The binder covers a mixed surface on a DUF1902 domain-containing protein from Eubacteriales: strands bearing aromatic side chains, the charged end of a helix, and neighbouring loops with both greasy and acidic residues. All structures and changes in binding described here are computed, not measured.

Target: MTINNAVLKNCLKLSSKITVYVPATNGIDQAADNTEQVKKTAALLSELFGGATSTPALGYWMSPAAGLVAEATTVVFAYAADAALQEHVGRVVELCEELKREMGQEAIALEINGEMYFI

Starting antibody Fv: VH: QVQLVQSGAEVKKPGASVKVSCKASGYDFDDHFISWVRQAPGQGIEWMGWINPYNGKTNYAQKVQGRVTMTTDRSTSTAYMDLRSLRSDDTAVYYCARRVNPSWASPPQTKSMSVWGQGTTVTVSS VL: DVVMTQSPLSLPVTLGQPASISCRSSQSLEDTVGNNRLNWFQQRPGQSPRRLIYKAAIRDSGVPDRFSGSGSGTDFTLKISRVEAEDVGFYYCMQSLHNPNTFGGGTKVEIK

Predicted structure:
């Protein structure tokens, strides 16, 4: 949904959002300090899109055997101009591939404009 | 099919070194950590450490710290565990393993798989 | 190091009957988000170990649903709802919260 209202007409608008979910565990079931990975992600998103925000979070999934399972993650996101996103999304995907292998994960969740990609 | 195939049995004298190989197939070698464990005769399992083939980072158990080196050769998809200054209590079956756990971020079709090598018997005797 | 204590050390069972194995840790295995970092491994005679359960209760891929894990903190249990002949072997708990990761001494399951 696009909001067109006169009070916003002359404001700077960044129409895209890109979010990387940085794991706080490694793939062998150990808690991992993800500070380096979070900083690398924030640095790239800031370079490409002008700024980034990070926040700690919990991801949840339902295990048939164990019930609700919690997992620590760090959400790192940026708002982006559409053209910058189209031009630079490949570099963000490349970062996700790197994070995946550094942390031994099966996939890294990347969200672009409300759609989730598993890299 | 994902497989880890280990090198053959070794007989060594105290003070020598042994290098066990673990050749991976059926997946992208860089995508998963390789763990090493051992089991002395009639004993339980002992964790030795892990290596990340992507960047070479390692984590070793305290008991073997200073005597073990874990490496990989990405071109041959092979992990190595080199144990030095062997003692008789290093006599064991040595296993490599690949482990991945599912997470909230895993797609529904992705499954965590535990895959183990067949084991390598190392005997240390005078 | 975190000490992992299993009981019983030997567990003779009748085919088709349930089996239960206990594991106690010297320190809590609960992480900061509430997961209990306790694993169960099976080693059949002459075979390499295989993980059955991680995070106390999550079955690994390909593990039959007759295997279940429970417990929290320092006390954990592996149950086999109906023992089959292929379940003979050794069972080990392992904690993965504290460095170094440590294993229990094992429980031998055998058919009587």
């Amino acid at each position: 949904m696009t909001i067109n209202n006169a009070v916003l007409k002359n404001c700077l608008k960044l129409s895209s959002k890109i979010t990387v979910y940085v794991p706080a565990t490694n793939g062998i079931d150990q808690a991992a300090d993800n500070t380096e990975q979070v900083k690398k992600t924030a640095a790239l998103l800031s370079e490409l899109f002008g700024g980034a925000t990070s926040t700690p979070a919990l991801g949840y999934w339902m295990s048939p055997a164990a019930g609700l399972v919690a997992e620590a993650t760090t959400v790192v996101f940026a708002y982006a101009a559409d053209a910058a996103l189209q031009e630079h999304v490949g570099r963000v995907v490349e970062l996700c591939e790197e994070l995946k292998r550094e942390m031994g994960q099966e996939a890294i969740a990347l969200e672009i404009n409300g759609e989730m990609y598993f890299i | 099919q994902v497989q880890l195939v280990q090198s053959g049995a070794e007989v060594k004298k105290p003070g020598a070194s042994v290098k066990v190989s673990c050749k991976a197939s059926g997946y992208d070698f860089d995508d998963h950590f390789i763990s090493w464990v051992r089991q002395a005769p009639g004993q339980g399992i002992e964790w030795m450490g892990w290596i990340n083939p992507y960047n070479g980072k390692t984590n070793y158990a305290q008991k073997v710290q200073g005597r073990v080196t874990m490496t990989t050769d990405r071109s041959t998809s092979t992990a190595y565990m080199d144990l030095r200054s062997l003692r008789s209590d290093d006599t064991a079956v040595y296993y490599c393993a690949r482990r991945v756990n599912p997470s909230w971020a895993s797609p529904p079709q992705t499954k965590s798989m535990s895959v183990w090598g067949q084991g390598t018997t190392v005997t240390v005797s005078s | 190091d975190v000490v992992m204590t299993q009981s019983p050390l030997s567990l003779p069972v009748t085919l088709g009957q349930p089996a239960s194995i206990s594991c106690r840790s010297s320190q809590s295995l609960e992480d900061t988000v509430g997961n209990n970092r306790l694993n169960w491994f099976q080693q059949r005679p002459g075979q390499s170990p295989r993980r059955l359960i991680y995070k106390a209760a999550i079955r690994d891929s390909g593990v039959p649903d007759r295997f279940s894990g429970s417990g929290s903190g320092t006390d954990f249990t592996l149950k086999i709802s109906r023992v089959e002949a292929e379940d003979v072997g050794f069972y080990y708990c392992m904690q993965s919260l504290h460095n170094p990761n440590t294993f229990g001494g094992g429980t031998k399951v055998e058919i009587k």

Binder residues carry HC (heavy chain) or LC (light chain), and unprefixed residues belong to the target. Numbering runs sequentially along each chain, not by an antibody scheme. Each step is made on, and compared with, the best design so far.

Q: In CDR-H1, HC D30 grazes target R101 and HC D31 forms a salt bridge with it, while HC K111 in CDR-H3 has no steady contact. What do HC D30Q, HC D31Y and HC K111M do to the predicted interaction?

A: Nothing notable, so they are dropped. HC Q30 rests against R101, and HC Y31 touches K100 and hydrogen-bonds to E97 and R101. These gains may merely offset the salt bridges to R101 lost from HC D31 and HC D28.

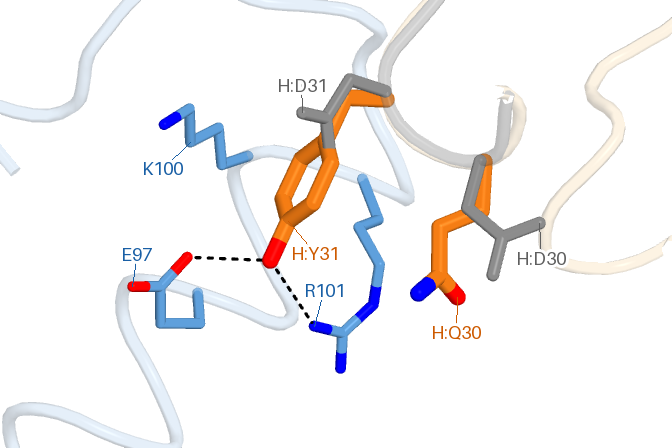
HC D31Y and HC D30Q, with old side chains gray and new ones orange, beside target E97, K100 and R101 in blue. These views use one predicted model apiece and draw its polar contacts as dashes; the text goes by what most predictions agree on, which may be fewer bonds.

Q: HC Y54 in CDR-H2 lies against helix residues E98, R101 and E102. In CDR-H3, HC N101 hydrogen-bonds to the G27 backbone and touches D29, while HC P107 has no steady partner. Are HC Y54V, HC N101L and HC P107L together enhancing, neutral or detrimental for predicted affinity?

A: Strongly detrimental, and no reliable pose emerges. Losing a broad ring and a hydrogen-bonding amide could both hurt, but the effects cannot be separated.

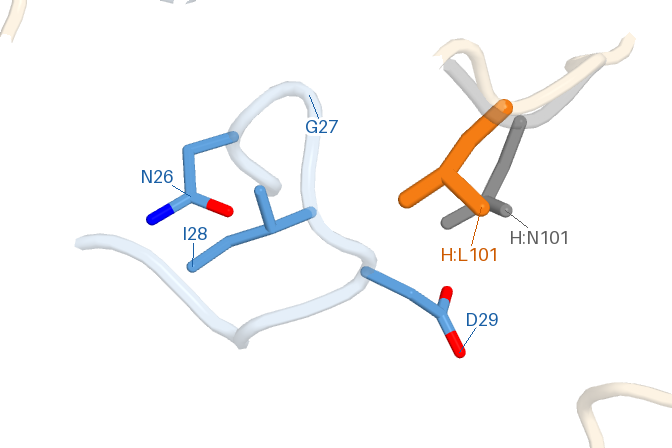
HC N101L beside target N26, G27, I28 and D29.

Q: HC N52 in CDR-H2 hydrogen-bonds to the backbone of R101 and E102. Does the HC N52Q variant gain or lose predicted affinity?

A: It loses a great deal, and its placement becomes uncertain. Glutamine keeps the amide but adds a methylene, which suggests that reach matters at this helix end.

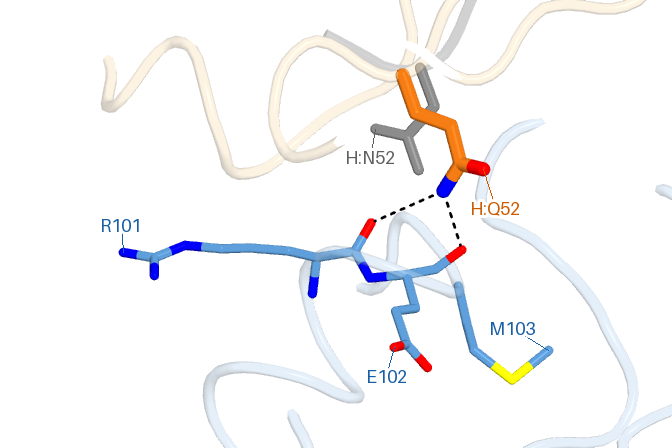
HC N52Q with target R101, E102 and M103.

Q: LC I58 in CDR-L2 sits against W61 and V69. Does LC I58H reduce the binder's modelled hold?

A: No, the hold is about the same, and isoleucine stays. Histidine keeps both contacts, reaches A66 and hydrogen-bonds to S63, while LC V33 picks up A72. The cost of partly burying a polar ring may cancel these gains.

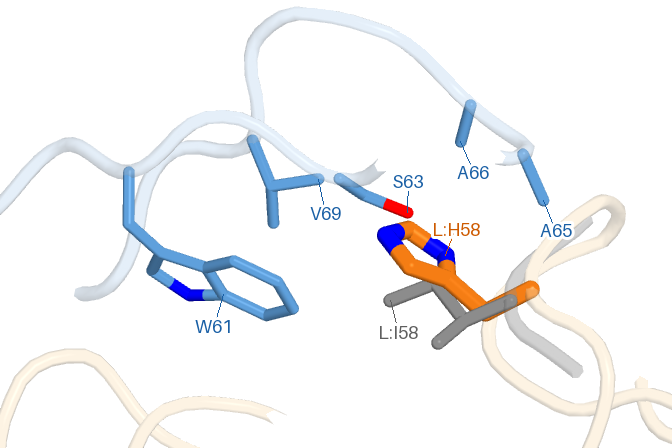
LC I58H among target W61, S63, A65, A66 and V69.

Q: HC S103 in CDR-H3 only brushes W61, E71 and Q105. Does the HC S103Y variant lose predicted affinity?

A: Yes, by a large margin, with no dependable pose. Light contact need not mean spare room, and tyrosine is probably too bulky here.

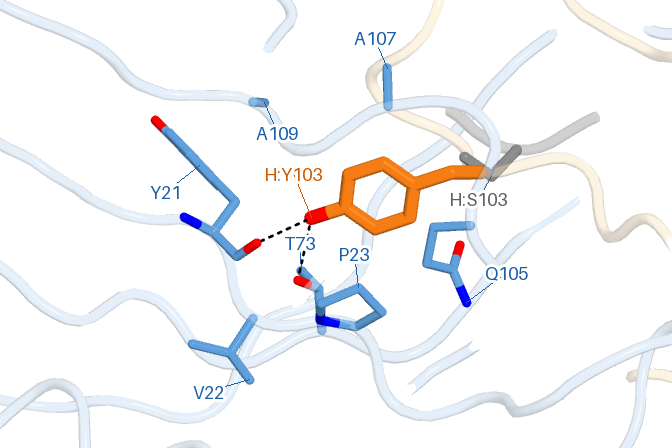
HC S103Y with target residues including Y21, T73, Q105 and A107.

Q: HC N52 bonds to the helix backbone, LC N35 in CDR-L1 bonds to the A70 backbone, and LC I58 touches W61 and V69. What do HC N52H, LC N35Y and LC I58Y do to the predicted interaction?

A: They loosen it greatly, leaving the pose unresolved. Replacing HC N52 is a plausible cause, given the glutamine result, though either tyrosine may contribute.

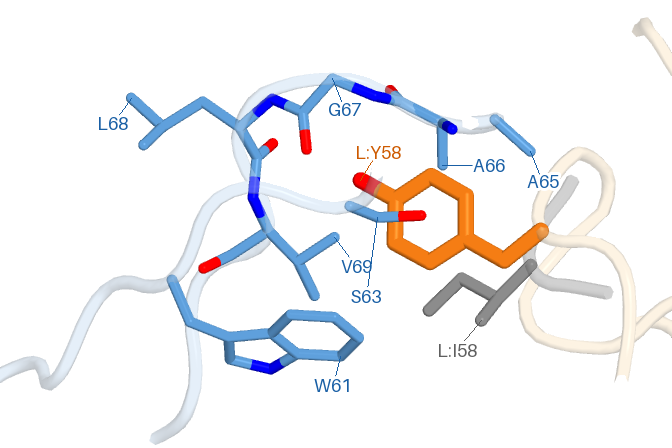
LC I58Y, laid onto the earlier design's pose, near target W61, S63, A66 and V69.

Q: HC V100 in CDR-H3 leans on E106, HC K111 has no lasting contact, and LC N35 bonds to A70. How would you classify the effect of HC V100N, HC K111Y and LC N35I on predicted affinity?

A: Neutral, so they are not kept. HC Y111 meets E106 as HC N100 nearly lets go, and LC I35 trades the A70 hydrogen bond for packing. HC N101 gains packing against G27, while HC P102 leaves W61. The exchanges seem to balance.

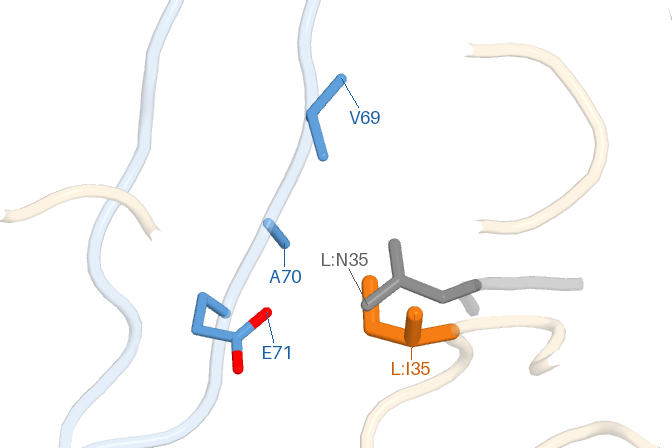
LC N35I beside target V69, A70 and E71.

Q: HC N101 hydrogen-bonds to G27 and lies against acidic D29. Does HC N101R gain or lose predicted affinity?

A: It loses affinity, and no trustworthy pose shows why. Arginine could in principle pair with D29, but a short amide probably suits this loop's backbone better, consistent with the earlier leucine-containing variant.

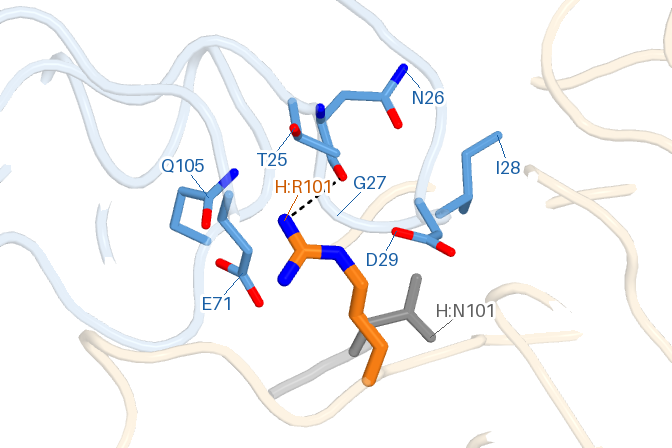
HC N101R with target T25 through D29, E71 and Q105.

Q: HC F33 in CDR-H1 nestles against N26, I28, M103 and G104. HC K57 in CDR-H2 skims E36, and HC K111 lacks a steady partner. Do HC F33K, HC K57Y and HC K111Y reduce the modelled hold?

A: Yes, sharply, and the binder cannot be placed with confidence. A charge in the phenylalanine's largely nonpolar niche is the likeliest cause, though this step does not isolate it.

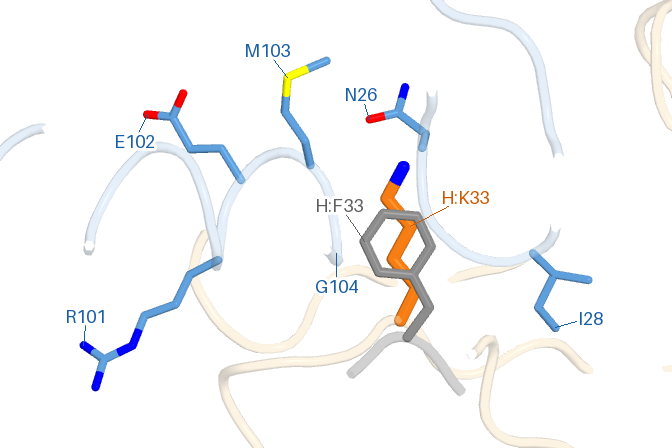
HC F33K with target N26, I28 and R101 through G104.

Q: LC R59 in CDR-L2 rests on A65. Does the LC R59V variant lose predicted affinity?

A: No, affinity is roughly preserved, and arginine stays. Valine hardly reaches A65, so this contact appears to contribute little.

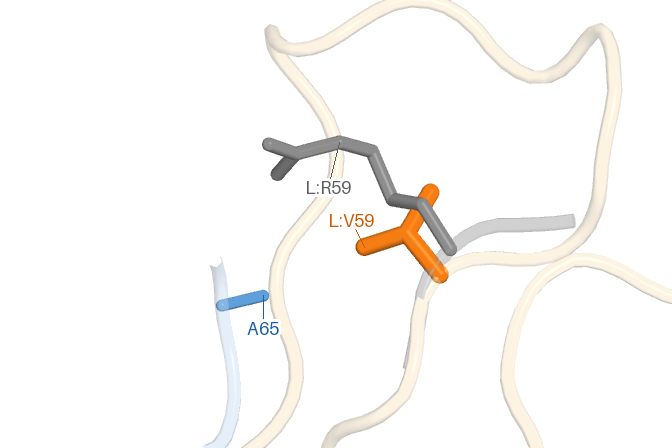
LC R59V beside target A65.

Q: HC D31 still forms its salt bridge with R101. What does HC D31Q do to the predicted interaction?

A: It tightens it, and the mutation is carried forward. Glutamine lies against K100 and hydrogen-bonds to the E106 backbone. HC H32 also meets E106, although HC N101 loses a bond to G27. A longer, neutral side chain may suit the approach to acidic E106, whose backbone the earlier tyrosine does not engage.

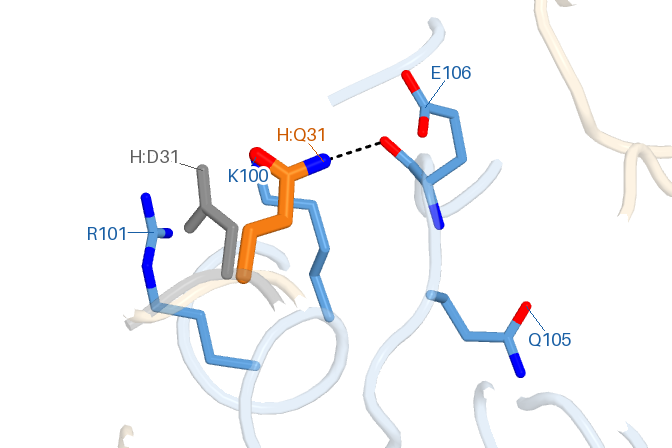
HC D31Q with target K100, R101, Q105 and E106.

Q: In the best design so far, framework residue LC Y54 only grazes D29 and W61. Is LC Y54W enhancing, neutral or detrimental for predicted affinity?

A: Enhancing, and it is kept. Tryptophan settles against both residues, and HC N101 regains its bond to G27. The larger ring probably fills a gap between the target's loop and strand.

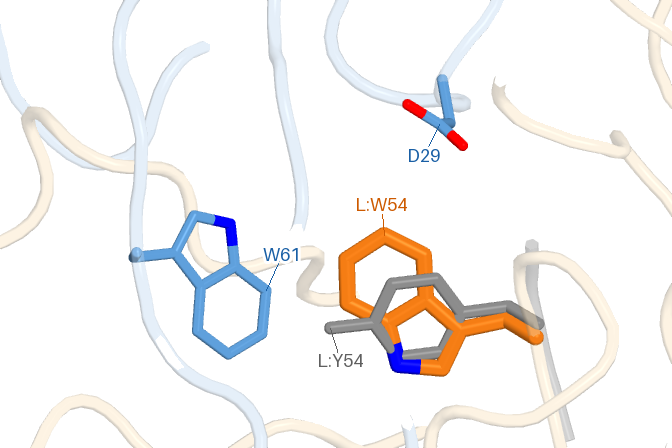
LC Y54W with target D29 and W61.

Q: HC F33 occupies its niche by I28 and M103, HC W50 in CDR-H2 touches I28, and LC W54 spans D29 and W61. With HC F33S, HC W50Q and LC W54V, does the binder gain or lose predicted affinity?

A: It loses affinity, so the rings stay. HC Q50 still meets I28, but HC S33 scarcely reaches it, and LC V54 only brushes D29. HC P102 gains W61, while HC R99 leaves I28, HC N101 loses a G27 bond, and LC K55 loses a salt bridge to E71. Reduced aromatic packing is the likely shared cause.

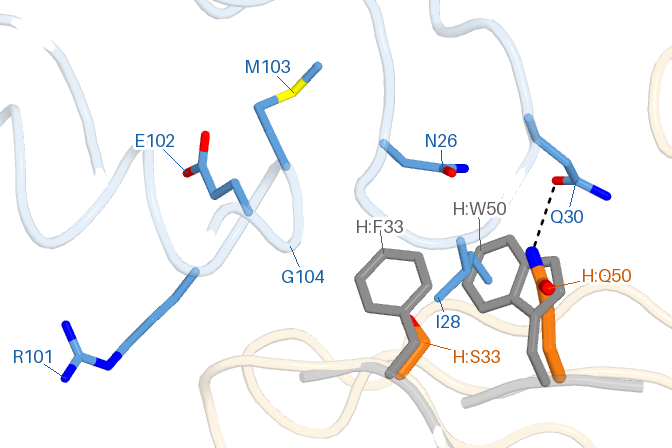
HC F33S and HC W50Q near target N26, I28, Q30 and M103.

Q: HC F33 contacts N26, I28, M103 and G104. Does HC F33Y reduce the modelled hold?

A: No, the hold is essentially unaffected, and phenylalanine stays. Tyrosine keeps those contacts and hydrogen-bonds to the E102 backbone, while HC H32 leaves E106. Alongside the lysine and serine variants, this suggests that the ring is what counts.

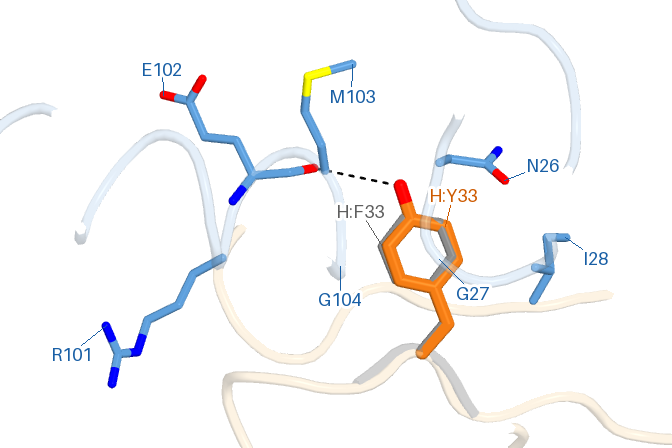
HC F33Y with target N26 through I28 and R101 through G104.

Q: LC R37 in CDR-L1 meets D29 through packing, a salt bridge and a bond to its backbone. LC S96 in CDR-L3 skims Q30, and HC Q109 in CDR-H3 has no steady contact. Do HC Q109L, LC R37Y and LC S96T cost predicted affinity?

A: No, the variant gains affinity, and all three are kept. LC Y37 lies along D29, Q30 and A31, LC T96 hydrogen-bonds to Q30 and the D29 backbone, and HC L109 finds no steady partner. LC N99 also bonds to Q30, HC F33 reaches G27 and LC I58 reaches S63, while HC H32 leaves E106 and HC N101 loses a G27 bond. Broader coverage of the loop may outweigh the salt bridge, though no single mutation can be credited.

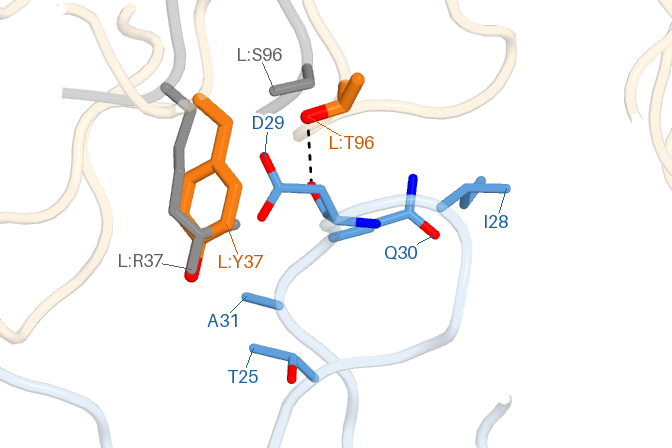
LC R37Y and LC S96T with target T25 and I28 through A31.

The best design overall carries HC D31Q, HC Q109L, LC R37Y, LC Y54W and LC S96T. It has a confidently modelled interface and is predicted to bind far better than the start.

Final design: VH: QVQLVQSGAEVKKPGASVKVSCKASGYDFDQHFISWVRQAPGQGIEWMGWINPYNGKTNYAQKVQGRVTMTTDRSTSTAYMDLRSLRSDDTAVYYCARRVNPSWASPPLTKSMSVWGQGTTVTVSS VL: DVVMTQSPLSLPVTLGQPASISCRSSQSLEDTVGNNYLNWFQQRPGQSPRRLIWKAAIRDSGVPDRFSGSGSGTDFTLKISRVEAEDVGFYYCMQTLHNPNTFGGGTKVEIK

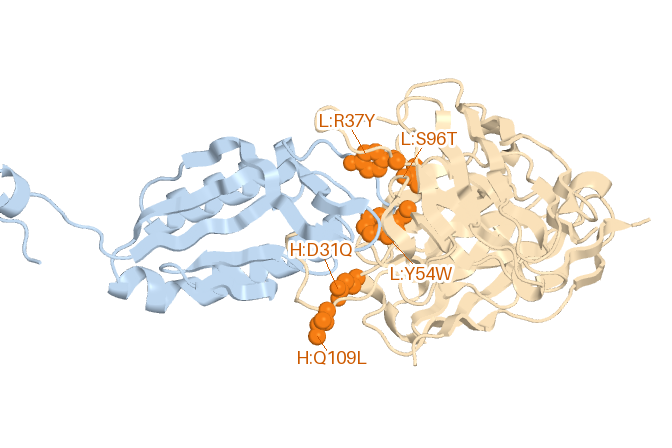
The final complex, with the target pale blue, the binder pale orange and side chains that differ from the start as orange spheres.

The predictions favor aromatic rings around the target loop from N26 to A31: phenylalanine or tyrosine at HC 33, tryptophan at LC 54 and, on evidence from combined mutations only, HC W50 and LC Y37, with LC T96 supplying hydrogen bonds. At the helix end and the following loop, they favor neutral amides that reach the backbone, namely asparagine at HC 52 and glutamine at HC 31. HC Y54 covers the helix, and HC W104, never varied, spreads across the strands around Y21 and W61. Salt bridges remain from HC D28 to R101 and from LC K55 to D29.

The predictions argue against lengthening HC N52, placing a bulky ring at HC 103 or arginine at HC 101, and stripping several interface rings at once. LC 58 and LC 59 tolerate some change without benefit, and an added hydrogen bond does not by itself ensure better predicted binding.